The target is a DUF4437 domain-containing protein from Corallococcus.

Target sequence: MKTLSKFAAALVVVSAFGLATAKGKTEAAAFQQTAYDKLTWTEMMPGGPSVHVLWGDMKKGPYALLMKFPAGFDSGPHTHSADYHGVLVKGRMTNTSDGAAPAGAVEAGSTWDQPGKMVHRNQCAPESECVMLIAQDKPFDFAPAKAK

Starting antibody Fv, numbered sequentially along each chain: VH: QVQLVESGGGVVRPGRSLRLSCAASGFTFSDYSMNWVRQAPGKGLEWVAYISLSGYIKYYRDSVKGRFTISRDDSKNTLYLQMNSLRTEDTAVYYCARFELGSIGRVLFYGYMDVWGLGTTVTVSS VL: DIVMTQSPLSLSVTPGEPASISCRSSQSLQDIFDNIFLDWYLQKPGHSPQLLIYLASNRFSGVPDRFSGSGSGTEYTLKISRVEAEDVGVYYCMQIARFPFTFGQGTKLEIK

The predicted pose of the binder on its target:
Amino acid sequence: MKTLSKFAAALVVVSAFGLATAKGKTEAAAFQQTAYDKLTWTEMMPGGPSVHVLWGDMKKGPYALLMKFPAGFDSGPHTHSADYHGVLVKGRMTNTSDGAAPAGAVEAGSTWDQPGKMVHRNQCAPESECVMLIAQDKPFDFAPAKAK
Amino acid sequence: QVQLVESGGGVVRPGRSLRLSCAASGFTFSDYSMNWVRQAPGKGLEWVAYISLSGYIKYYRDSVKGRFTISRDDSKNTLYLQMNSLRTEDTAVYYCARFELGSIGRVLFYGYMDVWGLGTTVTVSS
Amino acid sequence: DIVMTQSPLSLSVTPGEPASISCRSSQSLQDIFDNIFLDWYLQKPGHSPQLLIYLASNRFSGVPDRFSGSGSGTEYTLKISRVEAEDVGVYYCMQIARFPFTFGQGTKLEIK
């Protein structure tokens, strides 16, 4: 299996400890606690989602991360190759998916399971940013699906 | 066919205001982020402003921040640039451009300007 | 702000000969997935800009295969394997890695 060298290098540069990295099993679990306002975020695109990886590797899977949408962010219709599981941590979101009845906004603590290859859309309410926990067994990806 | 048409340019004195419009046709306008890009006479391209497809996320180059406001009206398929407190340095051809998100290829959220308007000329002079 | 620096600022090329345009960024344009947020545009005389290359190396639809892009980190190159008369204009690199988005100064390509 191919390990993304940038992931390992980036994690090593940010921290010499506490990250699930590269080959070899030299990392030992240790208690770590980070206040929300001390979390570091990696932007996925300007003006769009940011992530904070909790464990694993987004490029290879499995992983869990926090994903932050700016207030009012709208993903547009899109797909992922694989299923993912979400938990809303902060803010209000509307998640819609093909084949499901329209639903209103959901509050923090709400969960969803998004099937892979199914067109869906995530919208963060404009009143505040949205933060969600995302867990996935497979690599993260994104493919726009334009409505016509 | 996919088309963007700018309008609202003109000649104005410094300190005055203009509102540019960009009419979109041939595509689902509400699915696209948009940019304004300008080009001063004889000069290169300069990015001015961005608006997300939702209309809630906006960014500006520093030299126009506080003076220019980008907006969109999806019911009219129209992008706007409100330009207040115009300066001679704002003299340029102003283009609107559609900002396409990346296609299939497992690339998250990248963009390029695949469709450009013809531009509208703004001249700010005493 | 990320500063984009092109060289040369002008080229004069005999038709059928190759051309190469460099673009350097003041910061890396790569993300954690090795995506490279650099696009190339051509502005032909009297026209609005048109997209040539996106993500450093991908030709946009309808762009001839004599155009190619490459690079990584902070160094990027646009190559034209055989210049044709229709290739005349100003070439711009543009970063879209972070706001504010920025263009290079432009490279004017002319036919000898």

All structures and binding outcomes here come from computation, not from measurement.

Step 1 combines heavy D31S, L53K and F109P, and is predicted to destabilize the complex relative to the start. Heavy F109, in CDR-H3, lies against a hydrophobic patch formed by target M44, M45, P49 and F142, whereas proline reaches only F142. In CDR-H2, the lysine keeps leucine's contact with target D74 and adds a hydrogen bond to its backbone, while the CDR-H1 serine gives up only glancing contacts. Lost aromatic packing may outweigh the new bond, though the edits cannot be separated here. The starting sequence remains the working design.

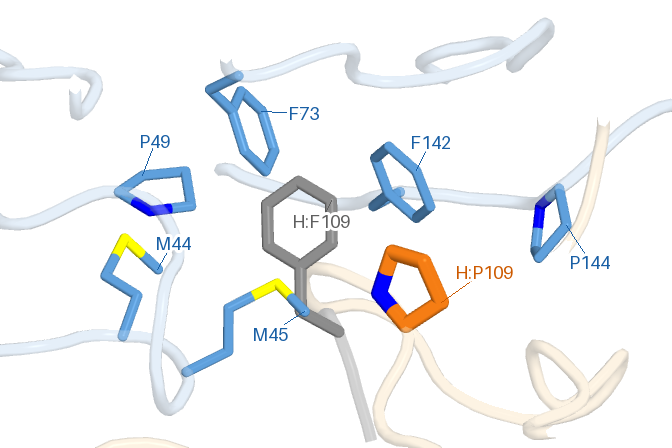
Heavy F109P is shown with the old side chain in gray, the new one in orange, and target residues including M44, M45, P49 and F142 in blue. Each close-up shows one of several predicted models, with close polar atoms joined by dashes; the description keeps to bonds found in a majority of the models.

Step 2 makes heavy S54G, I57V and Y59D, all in CDR-H2, and leaves predicted stability about the same. Glycine drops the serine's hydrogen bond to the backbone of target G72, and aspartate loses the tyrosine's contact with target G47. Valine stays against target P70 but trades F73 for G47. Either the lost contacts matter little or the changes offset one another. The edits are not kept.

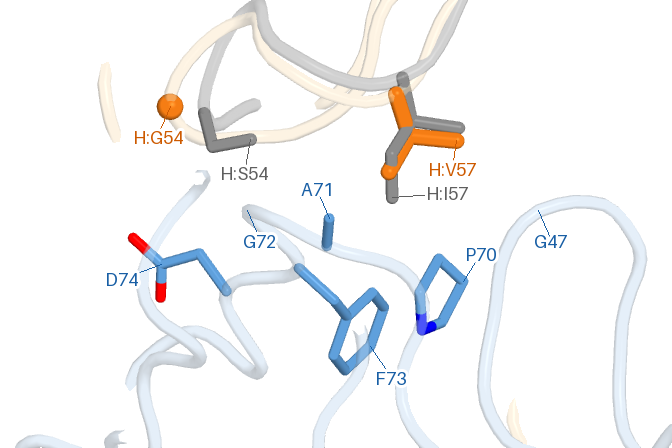
Heavy I57V and S54G are shown beside target G47, P70, G72 and F73.

In step 3, heavy T28I with light F33I and R98F is predicted to destabilize the complex greatly. In CDR-L1, isoleucine still meets target M44, M58 and K59, as light F33 does, but neighboring light I32 loses its backbone hydrogen bond to K59. The new CDR-L3 phenylalanine rests on target K6, where arginine only grazes target P46, and heavy position 28 skims target A147 either way. A branched side chain might shift CDR-L1, but these contacts do not fully explain so large a loss.

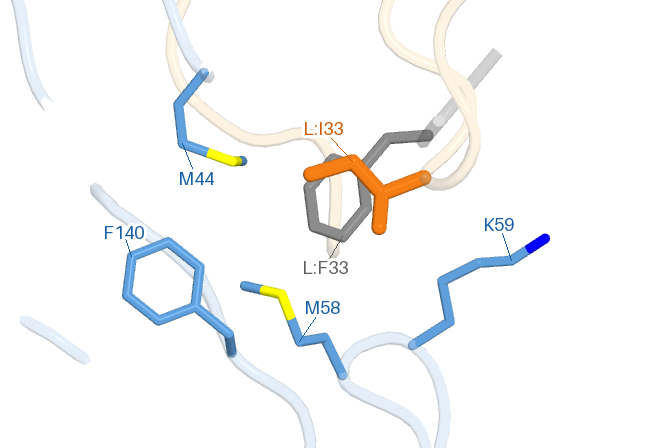
Light F33I is shown with target M44, M58, K59 and F140.

Step 4 tries heavy F27D and Y32E with light I32W, a set predicted to destabilize the complex. The tryptophan keeps the backbone bond to target K59 and adds packing against target T42, V51 and M58, while heavy S103 picks up target P144. In CDR-H1, however, glutamate loses the tyrosine's contact with target K146, despite a charge that could suit lysine. Heavy position 27 has no lasting target contact before or after, so any cost there would probably come through loop structure.

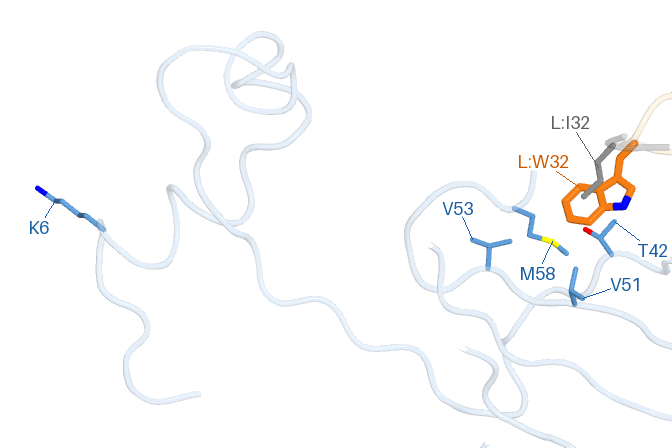
Light I32W is shown near target T42, V51 and M58.

Step 5 is the single edit heavy Y56K, which is predicted to destabilize the complex severely. The CDR-H2 tyrosine lies against target G72 and P126, the kind of surface a flat ring covers well. With lysine, the complex cannot be modelled reliably, so there are no new contacts to interpret. The likely inference is that a flexible, charged chain cannot replace that ring.

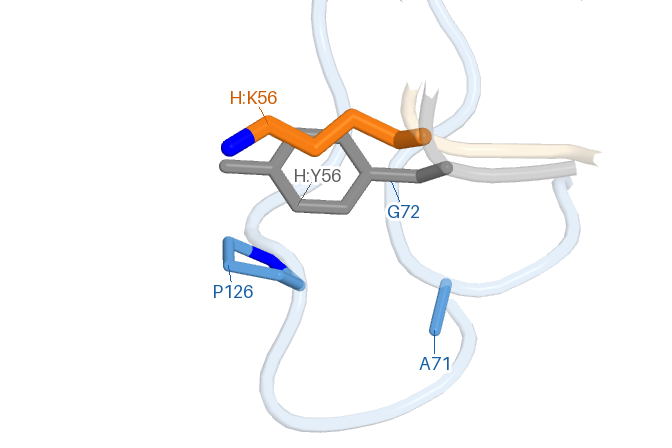
Heavy Y56K is shown with target A71, G72 and P126.

Light D34E, in step 6, makes no appreciable difference to predicted stability. Both acids at this CDR-L1 position only brush target K59, so the extra methylene seems to buy nothing. The working design keeps aspartate.

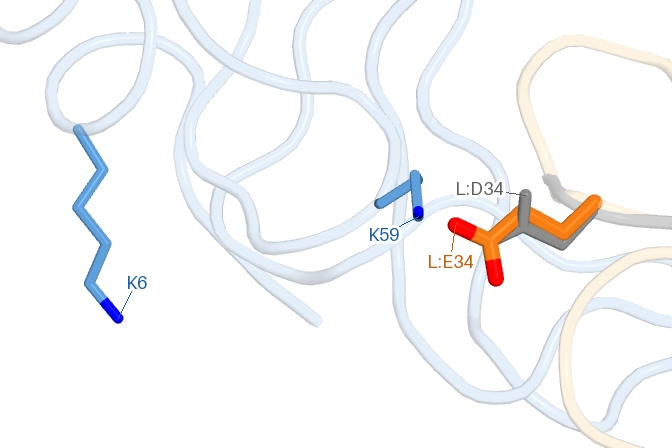
Light D34E is shown alongside target K6 and K59.

Step 7 brings together heavy I57V, heavy Y59P and light F33H, and is predicted to destabilize the complex by a wide margin. The original residues contact target P70 and F73, target G47, and target M44, M58 and K59, respectively, but the variant has no trustworthy binding geometry to compare. Since the valine also appears in the neutral step 2, suspicion falls more on the other edits. Proline could distort the CDR-H2 backbone, and histidine is rather polar for a methionine surface.

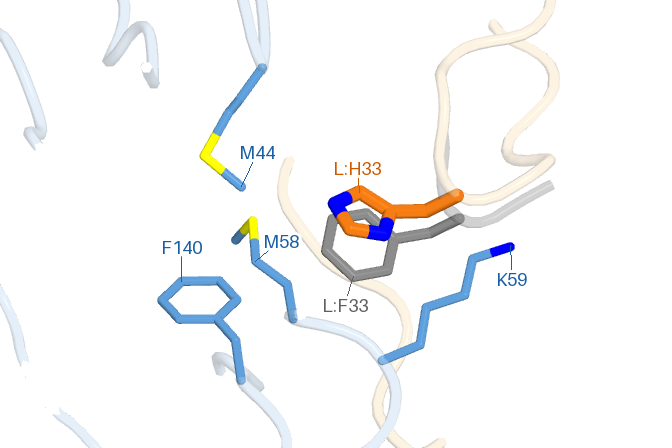
Light F33H is shown next to target M44, M58, K59 and F140.

Step 8 tests heavy F109R alone, and it is predicted to destabilize the complex. The ring's packing with target M44, M45, P49 and F142 disappears, and arginine finds no consistent partner. Here the loss belongs to one edit, and it suggests that this nonpolar patch is a poor home for a charged group.

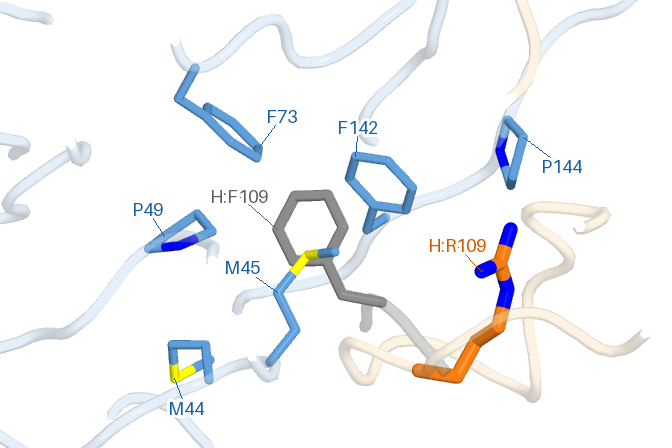
Heavy F109R is shown with target M44, M45, P49 and F142.

For step 9, heavy L108F joins light I32R and F33Y, and together they are predicted to destabilize the complex. Arginine loses the backbone bond that light I32 makes to target K59. Tyrosine keeps phenylalanine's contact with that lysine but leaves target M44 and M58. In CDR-H3, the new phenylalanine loses leucine's faint touch on target F142. Weaker anchoring by CDR-L1 is a plausible cause, although no edit is isolated.

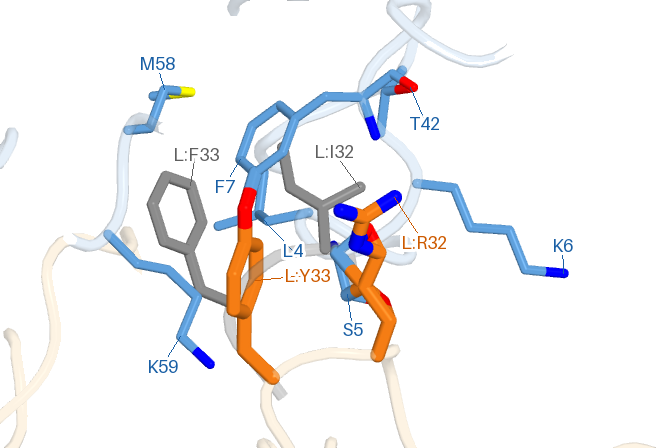
Light F33Y and I32R are shown near target K6, T42, M58 and K59.

Step 10 introduces heavy L108Y, heavy F109I and light R98Y, which are predicted to destabilize the complex strongly. Isoleucine holds on to target M45 and F142 but misses M44 and P49. The tyrosines remain as peripheral as the residues they replace, the heavy one near target F142 and the light one near target P46. Elsewhere, heavy L53 gains contact with target G76. Thinner coverage of the hydrophobic patch may contribute, but it hardly explains a result worse than step 8, where that packing vanishes altogether.

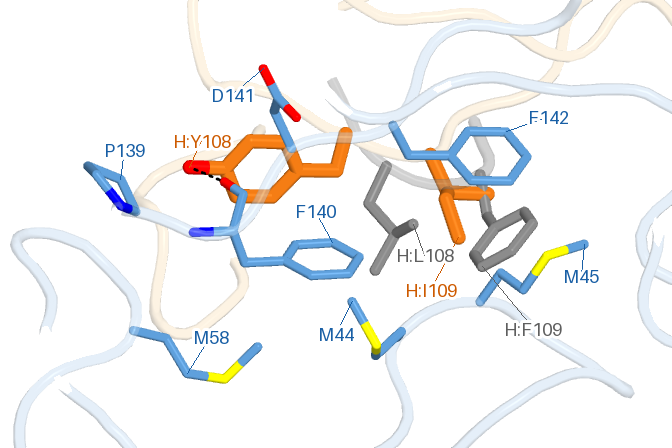
Heavy F109I and L108Y are shown with target M44, M45, F140 and F142.

In step 11, heavy L53M and Y56N plus light I32M are predicted to destabilize the complex sharply. Asparagine retains the tyrosine's contact with target G72 but not P126. Heavy position 53 moves from target D74 to G76, and light position 32 exchanges its backbone bond to target K59 for packing against T42. The result agrees with step 5 on the value of the tyrosine ring, though either methionine could share the blame.

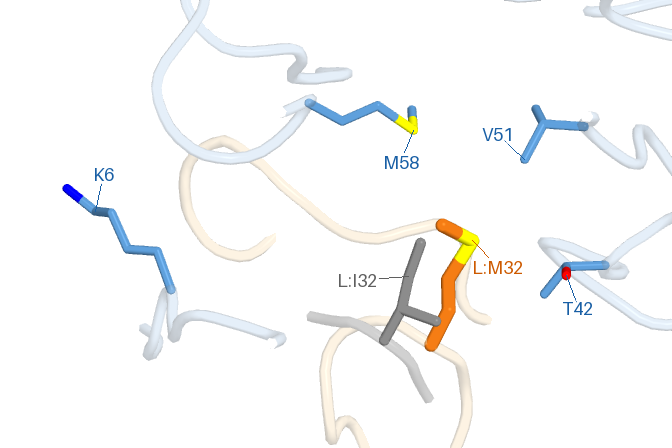
Light I32M is shown beside target K6, T42, V51 and M58.

Step 12 makes the single edit heavy L53N, which is predicted to stabilize the complex. Leucine simply rests against target D74, while asparagine keeps that contact and hydrogen bonds to its backbone. A compact amide plausibly suits this polar spot better than a hydrocarbon does. Lysine makes a similar bond in step 1, where the accompanying edits may mask any benefit. Heavy L53N enters the working design.

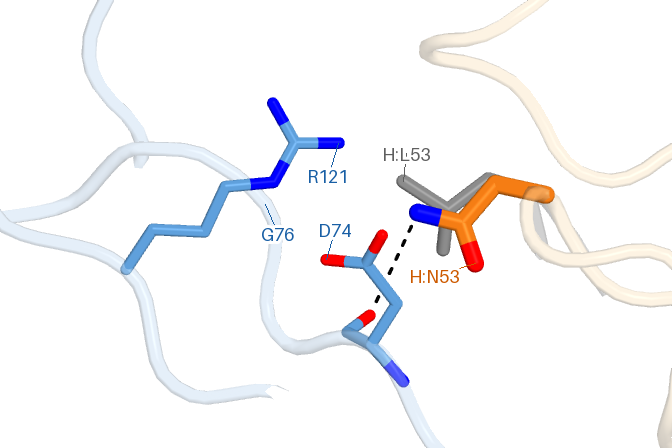
Heavy L53N is shown with target D74, G76 and R121.

Step 13 adds heavy G111L with light I96L and A97L, and is predicted to stabilize the complex further. In CDR-H3, leucine reaches target P46 from a position where glycine makes no lasting contact. The CDR-L3 positions stay marginal, both near target P46 and light 97 also near target E43.

The surrounding interface shifts as well. Heavy S103 gains a hydrogen bond to the backbone of target F142, light I32 settles against target T42, and light D34 forms a salt bridge with target K59. Meanwhile heavy Y59, L101 and F109 lose contact with target G47, P144 and M45, respectively. The gain could come from the new packing on proline, from this rearrangement, or from both. All three edits are carried forward.

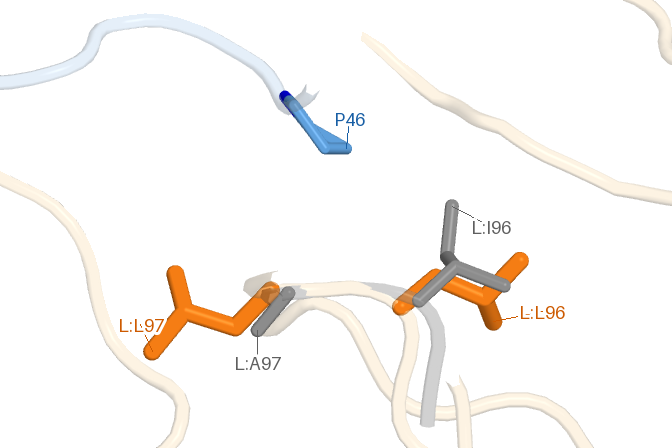
Light A97L and I96L are shown near target P46.

Step 14 applies heavy R106G, L108G and F109P in CDR-H3, and predicted stability stays about level with the working design. Removing the arginine costs a hydrogen bond to target S81, along with packing and a salt bridge to target D141, but the replacing glycine bonds backbone to backbone with target F142. Heavy position 108, previously out of contact, now grazes target F140. Proline meets target M44, M45 and F142, where phenylalanine in the working design meets F140 and F142, and heavy L111 slides from target P46 to M45. The loop appears to compensate for its losses, so heavy F109 is replaceable in at least this setting. The edits are not kept.

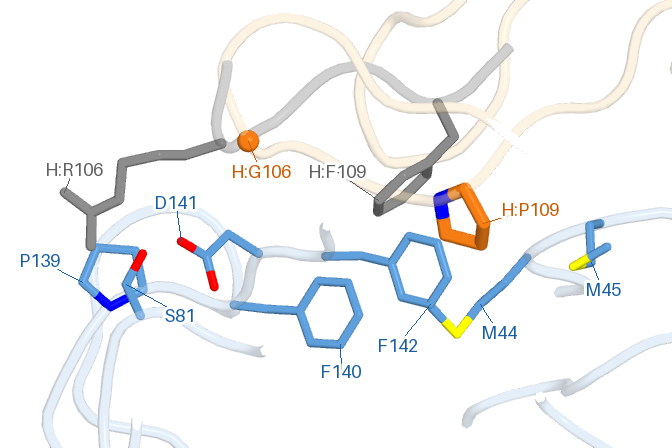
Heavy R106G and F109P are shown with target M44, M45, S81, D141 and F142.

The best design overall is the one from step 13, carrying heavy L53N and G111L with light I96L and A97L. Its complex is confidently modelled and is predicted to be far more stable than the starting one.

Final sequence: VH: QVQLVESGGGVVRPGRSLRLSCAASGFTFSDYSMNWVRQAPGKGLEWVAYISNSGYIKYYRDSVKGRFTISRDDSKNTLYLQMNSLRTEDTAVYYCARFELGSIGRVLFYLYMDVWGLGTTVTVSS VL: DIVMTQSPLSLSVTPGEPASISCRSSQSLQDIFDNIFLDWYLQKPGHSPQLLIYLASNRFSGVPDRFSGSGSGTEYTLKISRVEAEDVGVYYCMQLLRFPFTFGQGTKLEIK

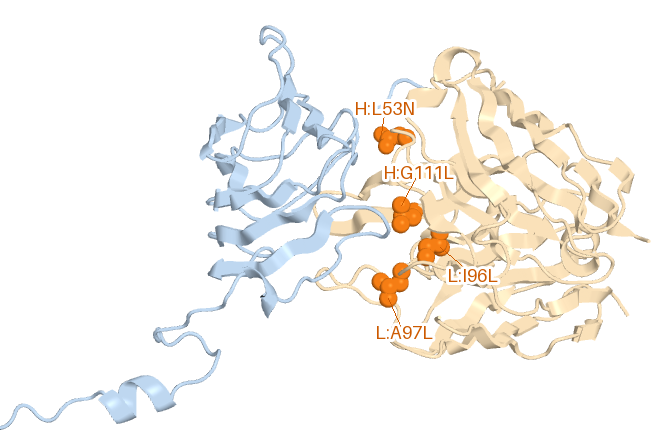
The whole final complex is shown with the target in pale blue, the binder in pale orange, and side chains that differ from the start as orange spheres.

Against this target, the predictions favor rings and other nonpolar side chains over the loop prolines, methionines and phenylalanines. Heavy Y56 on target G72 and P126 has the clearest support. Light F33 covers target M44 and M58, heavy L111 joins light F99 and F101 around target P46, and heavy L101 and F109 meet target F142.

At polar sites, the predictions favor matched partners, above all an asparagine at heavy 53 for the backbone of target D74. The final model also pairs heavy E100 with target K146, heavy R106 with target D141, and light D34 with target K59, though no step isolates the worth of these salt bridges.

The clearest things to avoid are lysine at heavy 56 and arginine at heavy 109. Every combination that alters light I32 or F33 is also predicted to destabilize the complex, even when it adds contacts, so the predictions favor keeping that pair intact.